Researcher: The binder covers a largely helical face of an actinomycete ester cyclase, along with neighbouring loops.

The target sequence is: MAELSDEGSKLVRTYYEQFLTAPGDLRIADEILAPDVVFDNPISPDGIHGLPAYKEFALRWYGGFPDRVFTIDELLEQEDKVAASFTITGTHRGVFMGAAPTGERITVRGMNIFRIEEGRIKEVHAFFDPRQLLGPLGLGA

The starting antibody Fv is: VH: QVQLQQSGDDLVKPGASVKLSCKASGYDFEESNMDWIKQRPGQGLEWIGRISLHMNEIYYNEIFKGKATLTVDISSSTAYIQLSSLSSEDSAVYFCARFDLELISPDYWGQGTSVTVSS VL: DIQMTQSPASLSASVGETVTITCRTSGDVFRMLAWYQQKQGKSPQLLVYNGYKLADGVPSRFSGSGSVTQYTLKISSLQPEDFGNYYCQHMGFDQITFGGGTKVEIK

Predicted structure:
């Protein structure tokens, strides 16, 4: 049973552990994301579309939170979907969304729903309270 | 091959504006980032800003906000910088450079355009 | 803001010598640092990215190292074509800063 769900779960573990968690590797995106991937999230009102934009999103995190850790708390897979709850931790050490480094520590809890298509992540739908990220940085008011 | 061809040098009066161009070829301009960098005579490099066509966003170094305006014309694969209210401090060489996401650095640079503000 | 201090501001060296240029940062940049060479009258060219990775086509006599707040560019067996200015750069997406530069003169 566990072996039957390994493709989507492996992609999502790679997404958090190798692509997003420090030090990160932008080349991982070429292996795990569809070229026309769509990322729907609370802090990007028009979404993020395509591999280049997704890499730029990741690079913002790389620069802003060089010690970042994206931890999978729970992971569930069914059919072409993976649901993952997560905890993000990191220290604001570089410019992030226009905020100069504050030295503040963030802890962001949330959830992503991934849709897998042809062995790659095609859609990512993020759900988190943006104040957990923006509040400590002095953004969003 | 990747090439960035910048417009010719300019001699301008104080208080005027100038618009410099950077024509890109040899790669997918619409899926790219373009940076602008200033270098005063005998001095170092100052990053002005970036247009990200992926994100449809423009990033400015704070000291250039109000001085520089970055734009693009996608149909001609050309990036522009407009410099306003010119003074002697604006006399410099202005480079465009493609920002490469894999290198996380500007990798191809234009030849530079020299702007001289006559006092 | 991350401030970048390069040293020395200038140096003179003979062909065949090994030189080292240092870039100190005001805070930890976690190897998000690049090095550029600018030859006289030319555009800057990338030498090193991610603190240590050599860009394509760059001779192996160039190497980058360092961590936390101190990074170095080493030029082994200096050649006549290596004279010019060298700059470190803090690598970020929505903020980039350059060091003040180091002038290398062949003597």

Modeller: All structures and binding outcomes here are computer predictions, not measurements. Numbering is sequential along each chain. Binder residues are marked heavy-chain or light-chain, and unmarked ones are the target's.

Researcher: The first round makes heavy-chain E31D in CDR-H1 and E102D in CDR-H3. The former glutamate grazes Pro52; the latter pairs with Lys55, near the like-charged Asp30. What happens?

Modeller: The modelled interaction gets stronger, and this becomes the parent sequence. Heavy-chain Asp31 rests against Pro52, while heavy-chain Asp102 keeps both charged neighbours and adds Arg27. Shorter acids may fit more snugly, though either swap could be responsible.

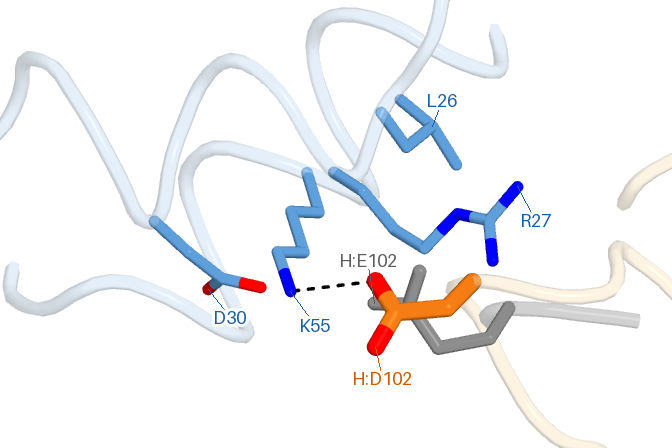
Heavy-chain E102D beside Arg27, Asp30 and Lys55, with the old side chain gray, the new one orange and target residues blue. Each close-up shows one of several predicted models, with close polar atoms joined by dashes; some don't hold up in repeat predictions, and the text doesn't count them.

Researcher: Next come heavy-chain H54I and I58T in CDR-H2. The histidine touches Pro52 and hydrogen-bonds to Glu56; the old isoleucine has no lasting contact.

Modeller: The pair is predicted to be highly advantageous and joins the parent sequence. Heavy-chain Ile54 gives up the hydrogen bond but covers Pro52, Ala53 and Glu56, and heavy-chain Met55 gains Phe57 and Arg60. Better nonpolar packing is plausible, although heavy-chain Thr58 could help without touching the target.

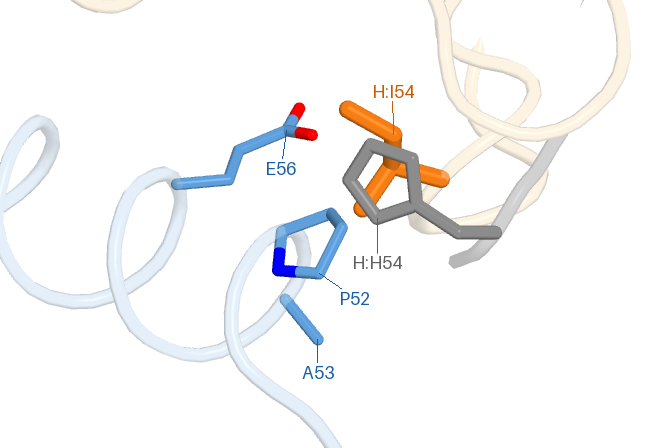
Heavy-chain H54I with Pro52, Ala53 and Glu56.

Researcher: What about heavy-chain E57M with light-chain F30I? The glutamate forms a salt bridge with Arg60, and the CDR-L1 phenylalanine lies against Pro66 and Asp67.

Modeller: The modelled interaction weakens, so the parent sequence stays. The methionine only brushes Arg60, and the isoleucine trades Asp67 for Pro23. Losing the charge pair or the flat ring could explain it.

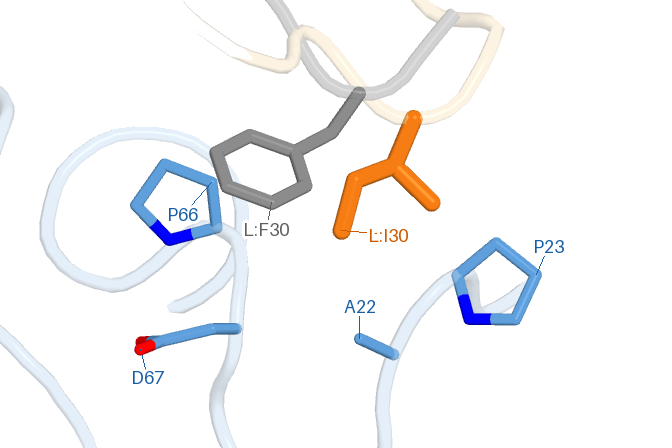
Light-chain F30I with Pro23, Pro66 and Asp67.

Researcher: Heavy-chain S52H replaces a hydrogen-bond partner of Glu56, and light-chain R31N replaces a residue without stable contacts.

Modeller: These are predicted to be tolerated, with no clear gain, and are not kept. The histidine still bonds to Glu56. Heavy-chain Ile104 gains Tyr62 while heavy-chain Met55 loses packing, perhaps cancelling out.

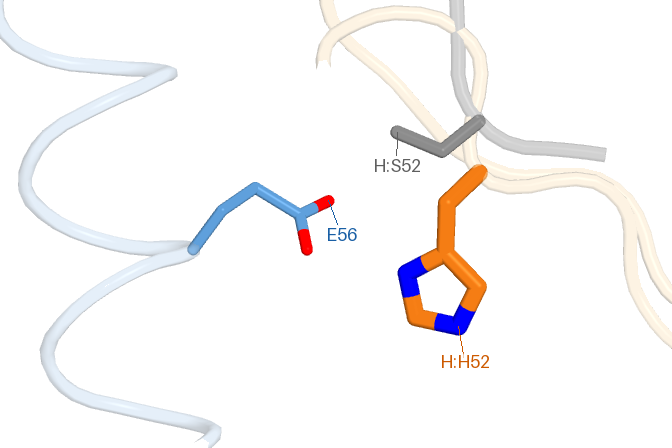
Heavy-chain S52H beside Glu56.

Researcher: How do heavy-chain M55F and light-chain F30Y fare? The methionine contacts Ala53, Glu56, Phe57 and Arg60; the light-chain ring meets Pro66 and Asp67.

Modeller: Together they strengthen the modelled interaction and enter the parent sequence. Heavy-chain Phe55 exchanges Phe57 for Ile48, and light-chain Tyr30 adds Arg93. A broad ring may suit the nonpolar patch, and the hydroxyl the polar loops.

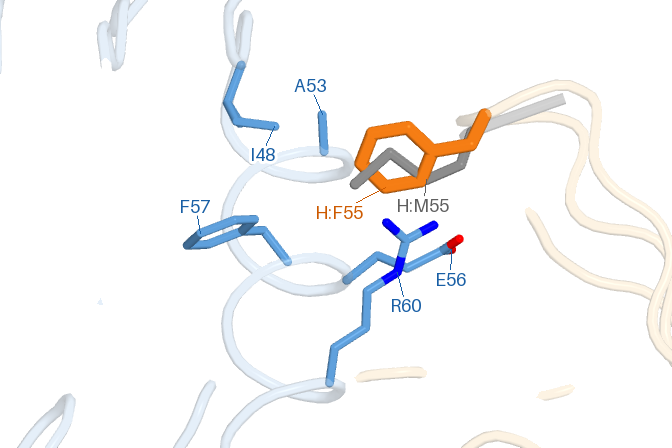
Heavy-chain M55F with Ile48, Ala53, Glu56, Phe57 and Arg60.

Researcher: Now take heavy-chain S52N and L101K. The serine bonds to Glu56, and the CDR-H3 leucine leans on that same residue.

Modeller: The prediction is severely damaging, and both are dropped. The asparagine keeps the bond, and the lysine touches Lys55 and forms a salt bridge with Glu56. However, heavy-chain Phe55 loses Ala53, heavy-chain Tyr59 loses Arg60, and heavy-chain Ile104 loses Leu26. The new charge pair may not repay that disruption.

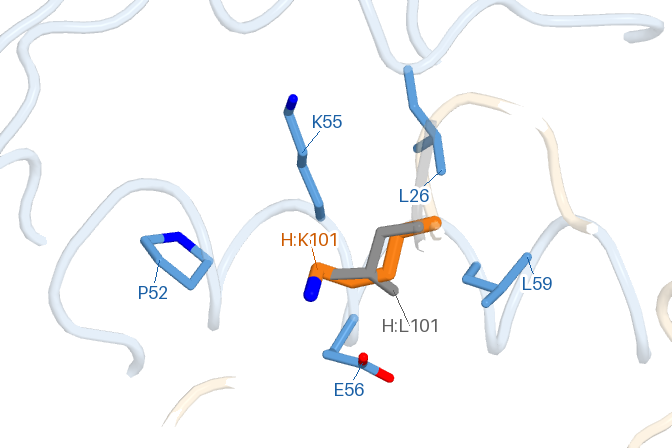
Heavy-chain L101K with Leu26, Lys55 and Glu56.

Researcher: Suppose heavy-chain L101K comes with light-chain Y30F, changing the leucine against Glu56 and the tyrosine against Pro66, Asp67 and Arg93.

Modeller: The modelled interaction gets weaker, and neither is kept. The lysine pairs with Glu56 and touches Pro52, Lys55 and Leu59, while the phenylalanine loses Arg93. Heavy-chain Ile54 and Ile104 also shed packing. Stripping water from a lysine beside Lys55 may be costly.

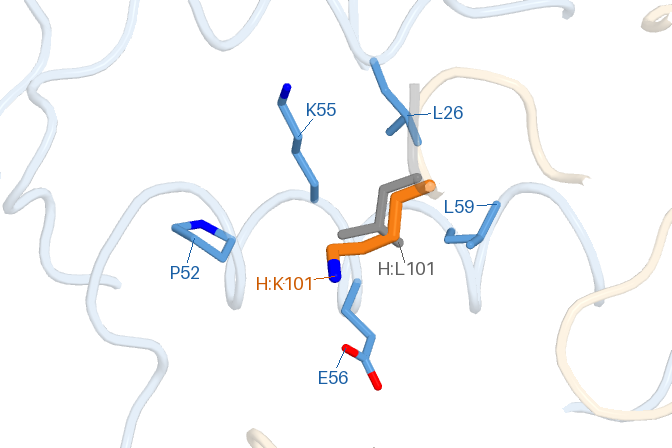
Heavy-chain L101K with Pro52, Lys55, Glu56 and Leu59.

Researcher: And heavy-chain N33S with L101K? The CDR-H1 asparagine hydrogen-bonds to Glu56, which the leucine also touches.

Modeller: A much weaker modelled interaction leaves the parent sequence unchanged. The serine preserves the bond and the lysine again bridges to Glu56, so the contacts alone don't explain the drop. The cost of enclosing a charge remains a possibility.

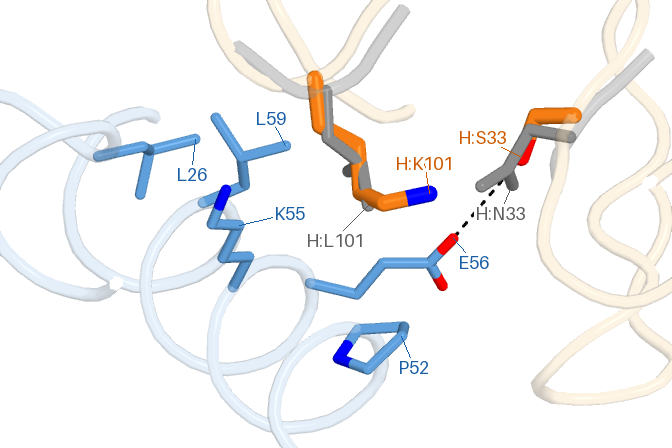
Heavy-chain L101K and N33S with Lys55, Glu56 and Leu59.

Researcher: Light-chain Y30F and M32F both sit in CDR-L1. The tyrosine meets Pro66, Asp67 and Arg93, while the methionine has no consistent partner.

Modeller: They are predicted to be damaging and are set aside. Light-chain Phe32 reaches Tyr62, but light-chain Phe30 retains only Pro66, and heavy-chain Tyr59 loses its bond to Arg60. The added aromatic contact apparently falls short of compensating.

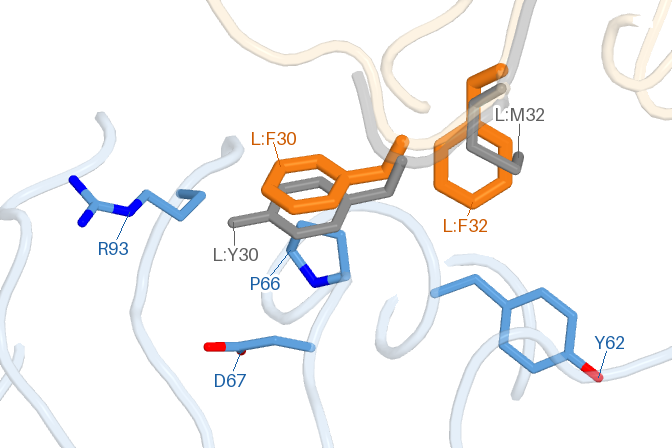
Light-chain Y30F and M32F with Tyr62, Pro66, Asp67 and Arg93.

Researcher: What if heavy-chain S52N, at the Glu56 hydrogen bond, accompanies light-chain Y30F, at Pro66, Asp67 and Arg93?

Modeller: The parent sequence stands, because the modelled interaction gets weaker. The asparagine bonds to Glu56, but light-chain Phe93 loses its packing there, and light-chain Phe30 misses Arg93. Either loss could contribute.

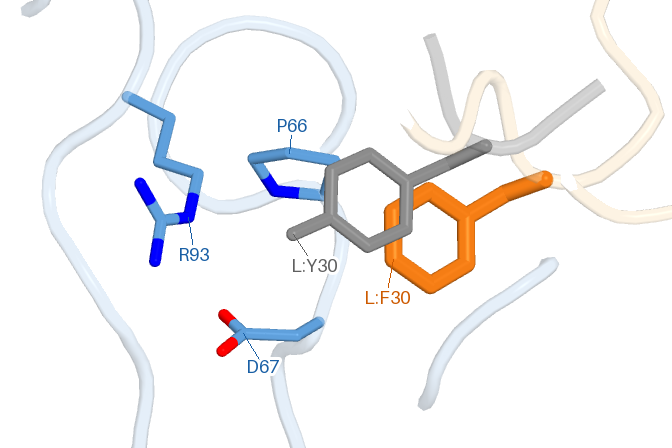
Light-chain Y30F with Pro66, Asp67 and Arg93.

Researcher: Another round combines heavy-chain L101K with light-chain M32F. The leucine rests on Glu56, and the methionine lacks a regular contact.

Modeller: This is predicted to be very damaging and is discarded. The Glu56 salt bridge and Tyr62 contact both form, but heavy-chain Ile104 leaves Leu26. Every pairing with this lysine fares worse, suggesting that an uncharged side chain fits better, though the swap never appears alone.

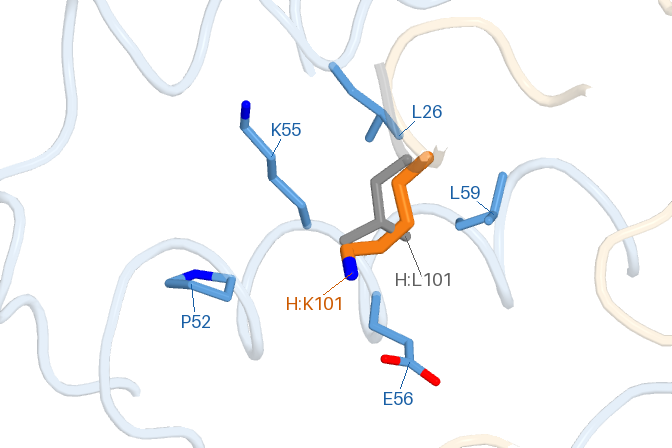
Heavy-chain L101K with Leu26, Pro52, Lys55 and Glu56.

Researcher: Consider heavy-chain F99W and light-chain Y49R. The CDR-H3 phenylalanine sits against Leu59, and the framework tyrosine skims Arg27.

Modeller: The modelled interaction gets far weaker, so neither carries forward. The tryptophan still contacts Leu59, while the new arginine approaches Arg27. Charge repulsion is a likely cause, and the larger ring may also fit poorly.

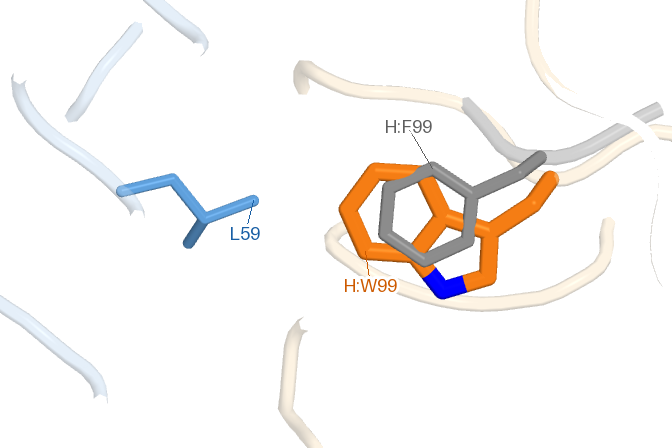
Heavy-chain F99W beside Leu59.

Researcher: Heavy-chain F55A and F99V replace the ring on Ile48, Ala53, Glu56 and Arg60, and the one on Leu59. What follows?

Modeller: The predicted damage is large, and the parent sequence keeps both rings. The alanine scarcely reaches Glu56 and Arg60, the valine finds no stable partner, and heavy-chain Leu101 loses Glu56. Small side chains probably leave nonpolar surface uncovered.

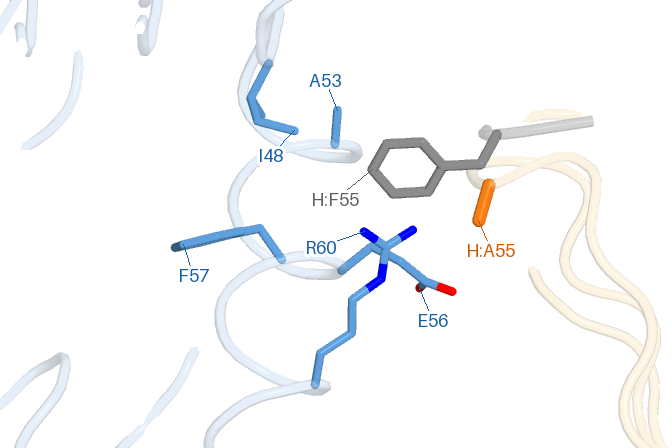
Heavy-chain F55A with Ile48, Ala53, Glu56 and Arg60.

Researcher: How about heavy-chain E57R and D102Y? The glutamate pairs with Arg60; the aspartate pairs with Lys55 and touches Arg27, near Asp30.

Modeller: The modelled interaction weakens sharply, and both are rejected. The binder's placement is too uncertain to describe new contacts. Removing two salt-bridging acids and putting a positive charge near Arg60 could account for it.

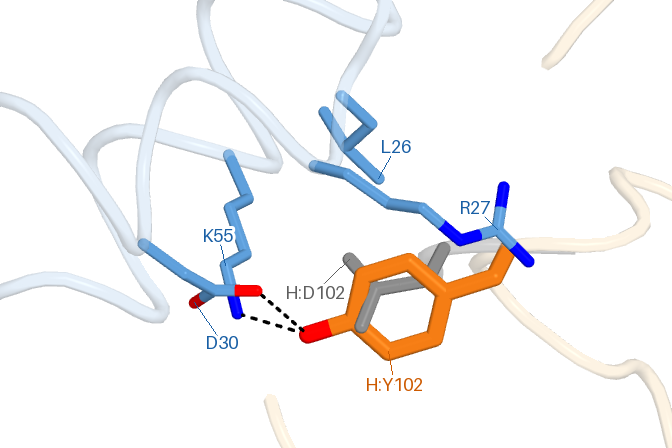
Heavy-chain D102Y with Arg27, Asp30 and Lys55.

Researcher: Take light-chain Y30F with Q95P. The tyrosine contacts Pro66, Asp67 and Arg93, and the CDR-L3 glutamine lightly touches Gly94 and Val95.

Modeller: The combination is predicted to be damaging and is not adopted. The proline makes no lasting contact, and Arg93 is lost again. That recurring loss suggests the hydroxyl matters, although the proline might also reshape its loop.

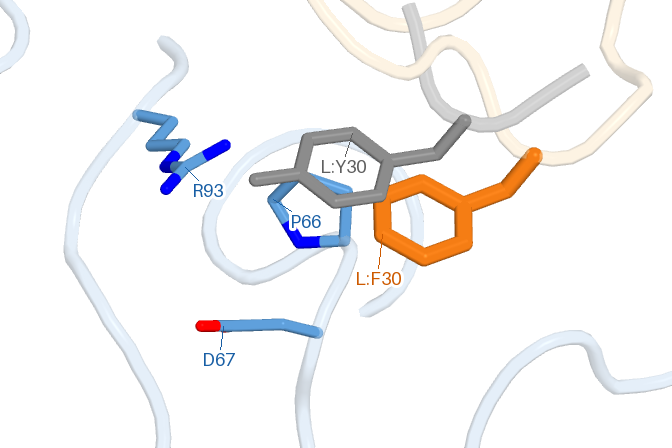
Light-chain Y30F beside Pro66, Asp67 and Arg93.

Researcher: What do heavy-chain F55Y and light-chain Y49D do? The phenylalanine covers Ile48, Ala53, Glu56 and Arg60, and the old tyrosine grazes Arg27.

Modeller: They give a weaker modelled interaction and are left out. Heavy-chain Tyr55 keeps the packing and hydrogen-bonds to the Ala53 backbone. The aspartate hardly reaches Arg27, while light-chain Lys53 sits near that like charge. Repulsion there, or a partly buried hydroxyl, may outweigh the new bond.

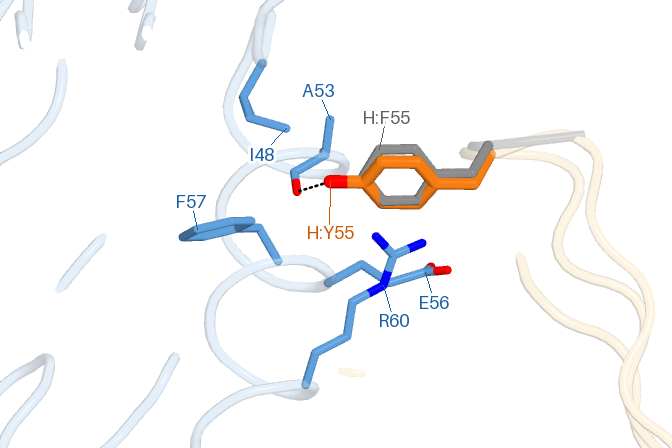
Heavy-chain F55Y with Ile48, Ala53, Glu56 and Arg60.

Researcher: Which design is best overall?

Modeller: It carries heavy-chain E31D, H54I, M55F, I58T and E102D, plus light-chain F30Y. Its modelled interaction is far stronger than at the start, and the interface is confidently predicted.

Its sequence is: VH: QVQLQQSGDDLVKPGASVKLSCKASGYDFEDSNMDWIKQRPGQGLEWIGRISLIFNETYYNEIFKGKATLTVDISSSTAYIQLSSLSSEDSAVYFCARFDLDLISPDYWGQGTSVTVSS VL: DIQMTQSPASLSASVGETVTITCRTSGDVYRMLAWYQQKQGKSPQLLVYNGYKLADGVPSRFSGSGSVTQYTLKISSLQPEDFGNYYCQHMGFDQITFGGGTKVEIK

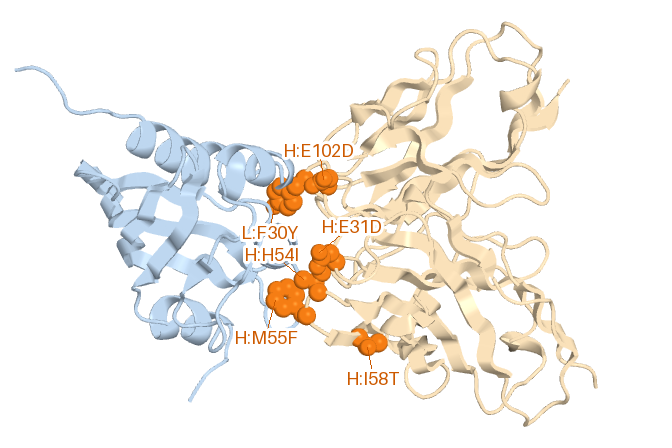
The whole final complex, with the target pale blue, the binder pale orange and side chains that differ from the start as orange spheres.

Researcher: What does this target want from a binder?

Modeller: The predictions favor nonpolar cover along the helical face: heavy-chain Ile54 and Phe55 over Pro52, Ala53 and Ile48, and heavy-chain Phe99, heavy-chain Ile104 and light-chain Phe93 around Leu59. Glu56 takes neutral hydrogen-bond partners, heavy-chain Asn33 and Ser52, with heavy-chain Leu101 alongside. Acids suit the basic residues, with heavy-chain Glu57 at Arg60 and heavy-chain Asp102 at Lys55. At the loops, light-chain Tyr30 spans Pro66, Asp67 and Arg93.

Since swaps come in pairs, individual effects remain inferred. Still, the predictions argue against lysine at heavy-chain position 101, positive charge facing Arg27 or Arg60, shrinking the heavy-chain phenylalanines, and removing the hydroxyl of light-chain Tyr30.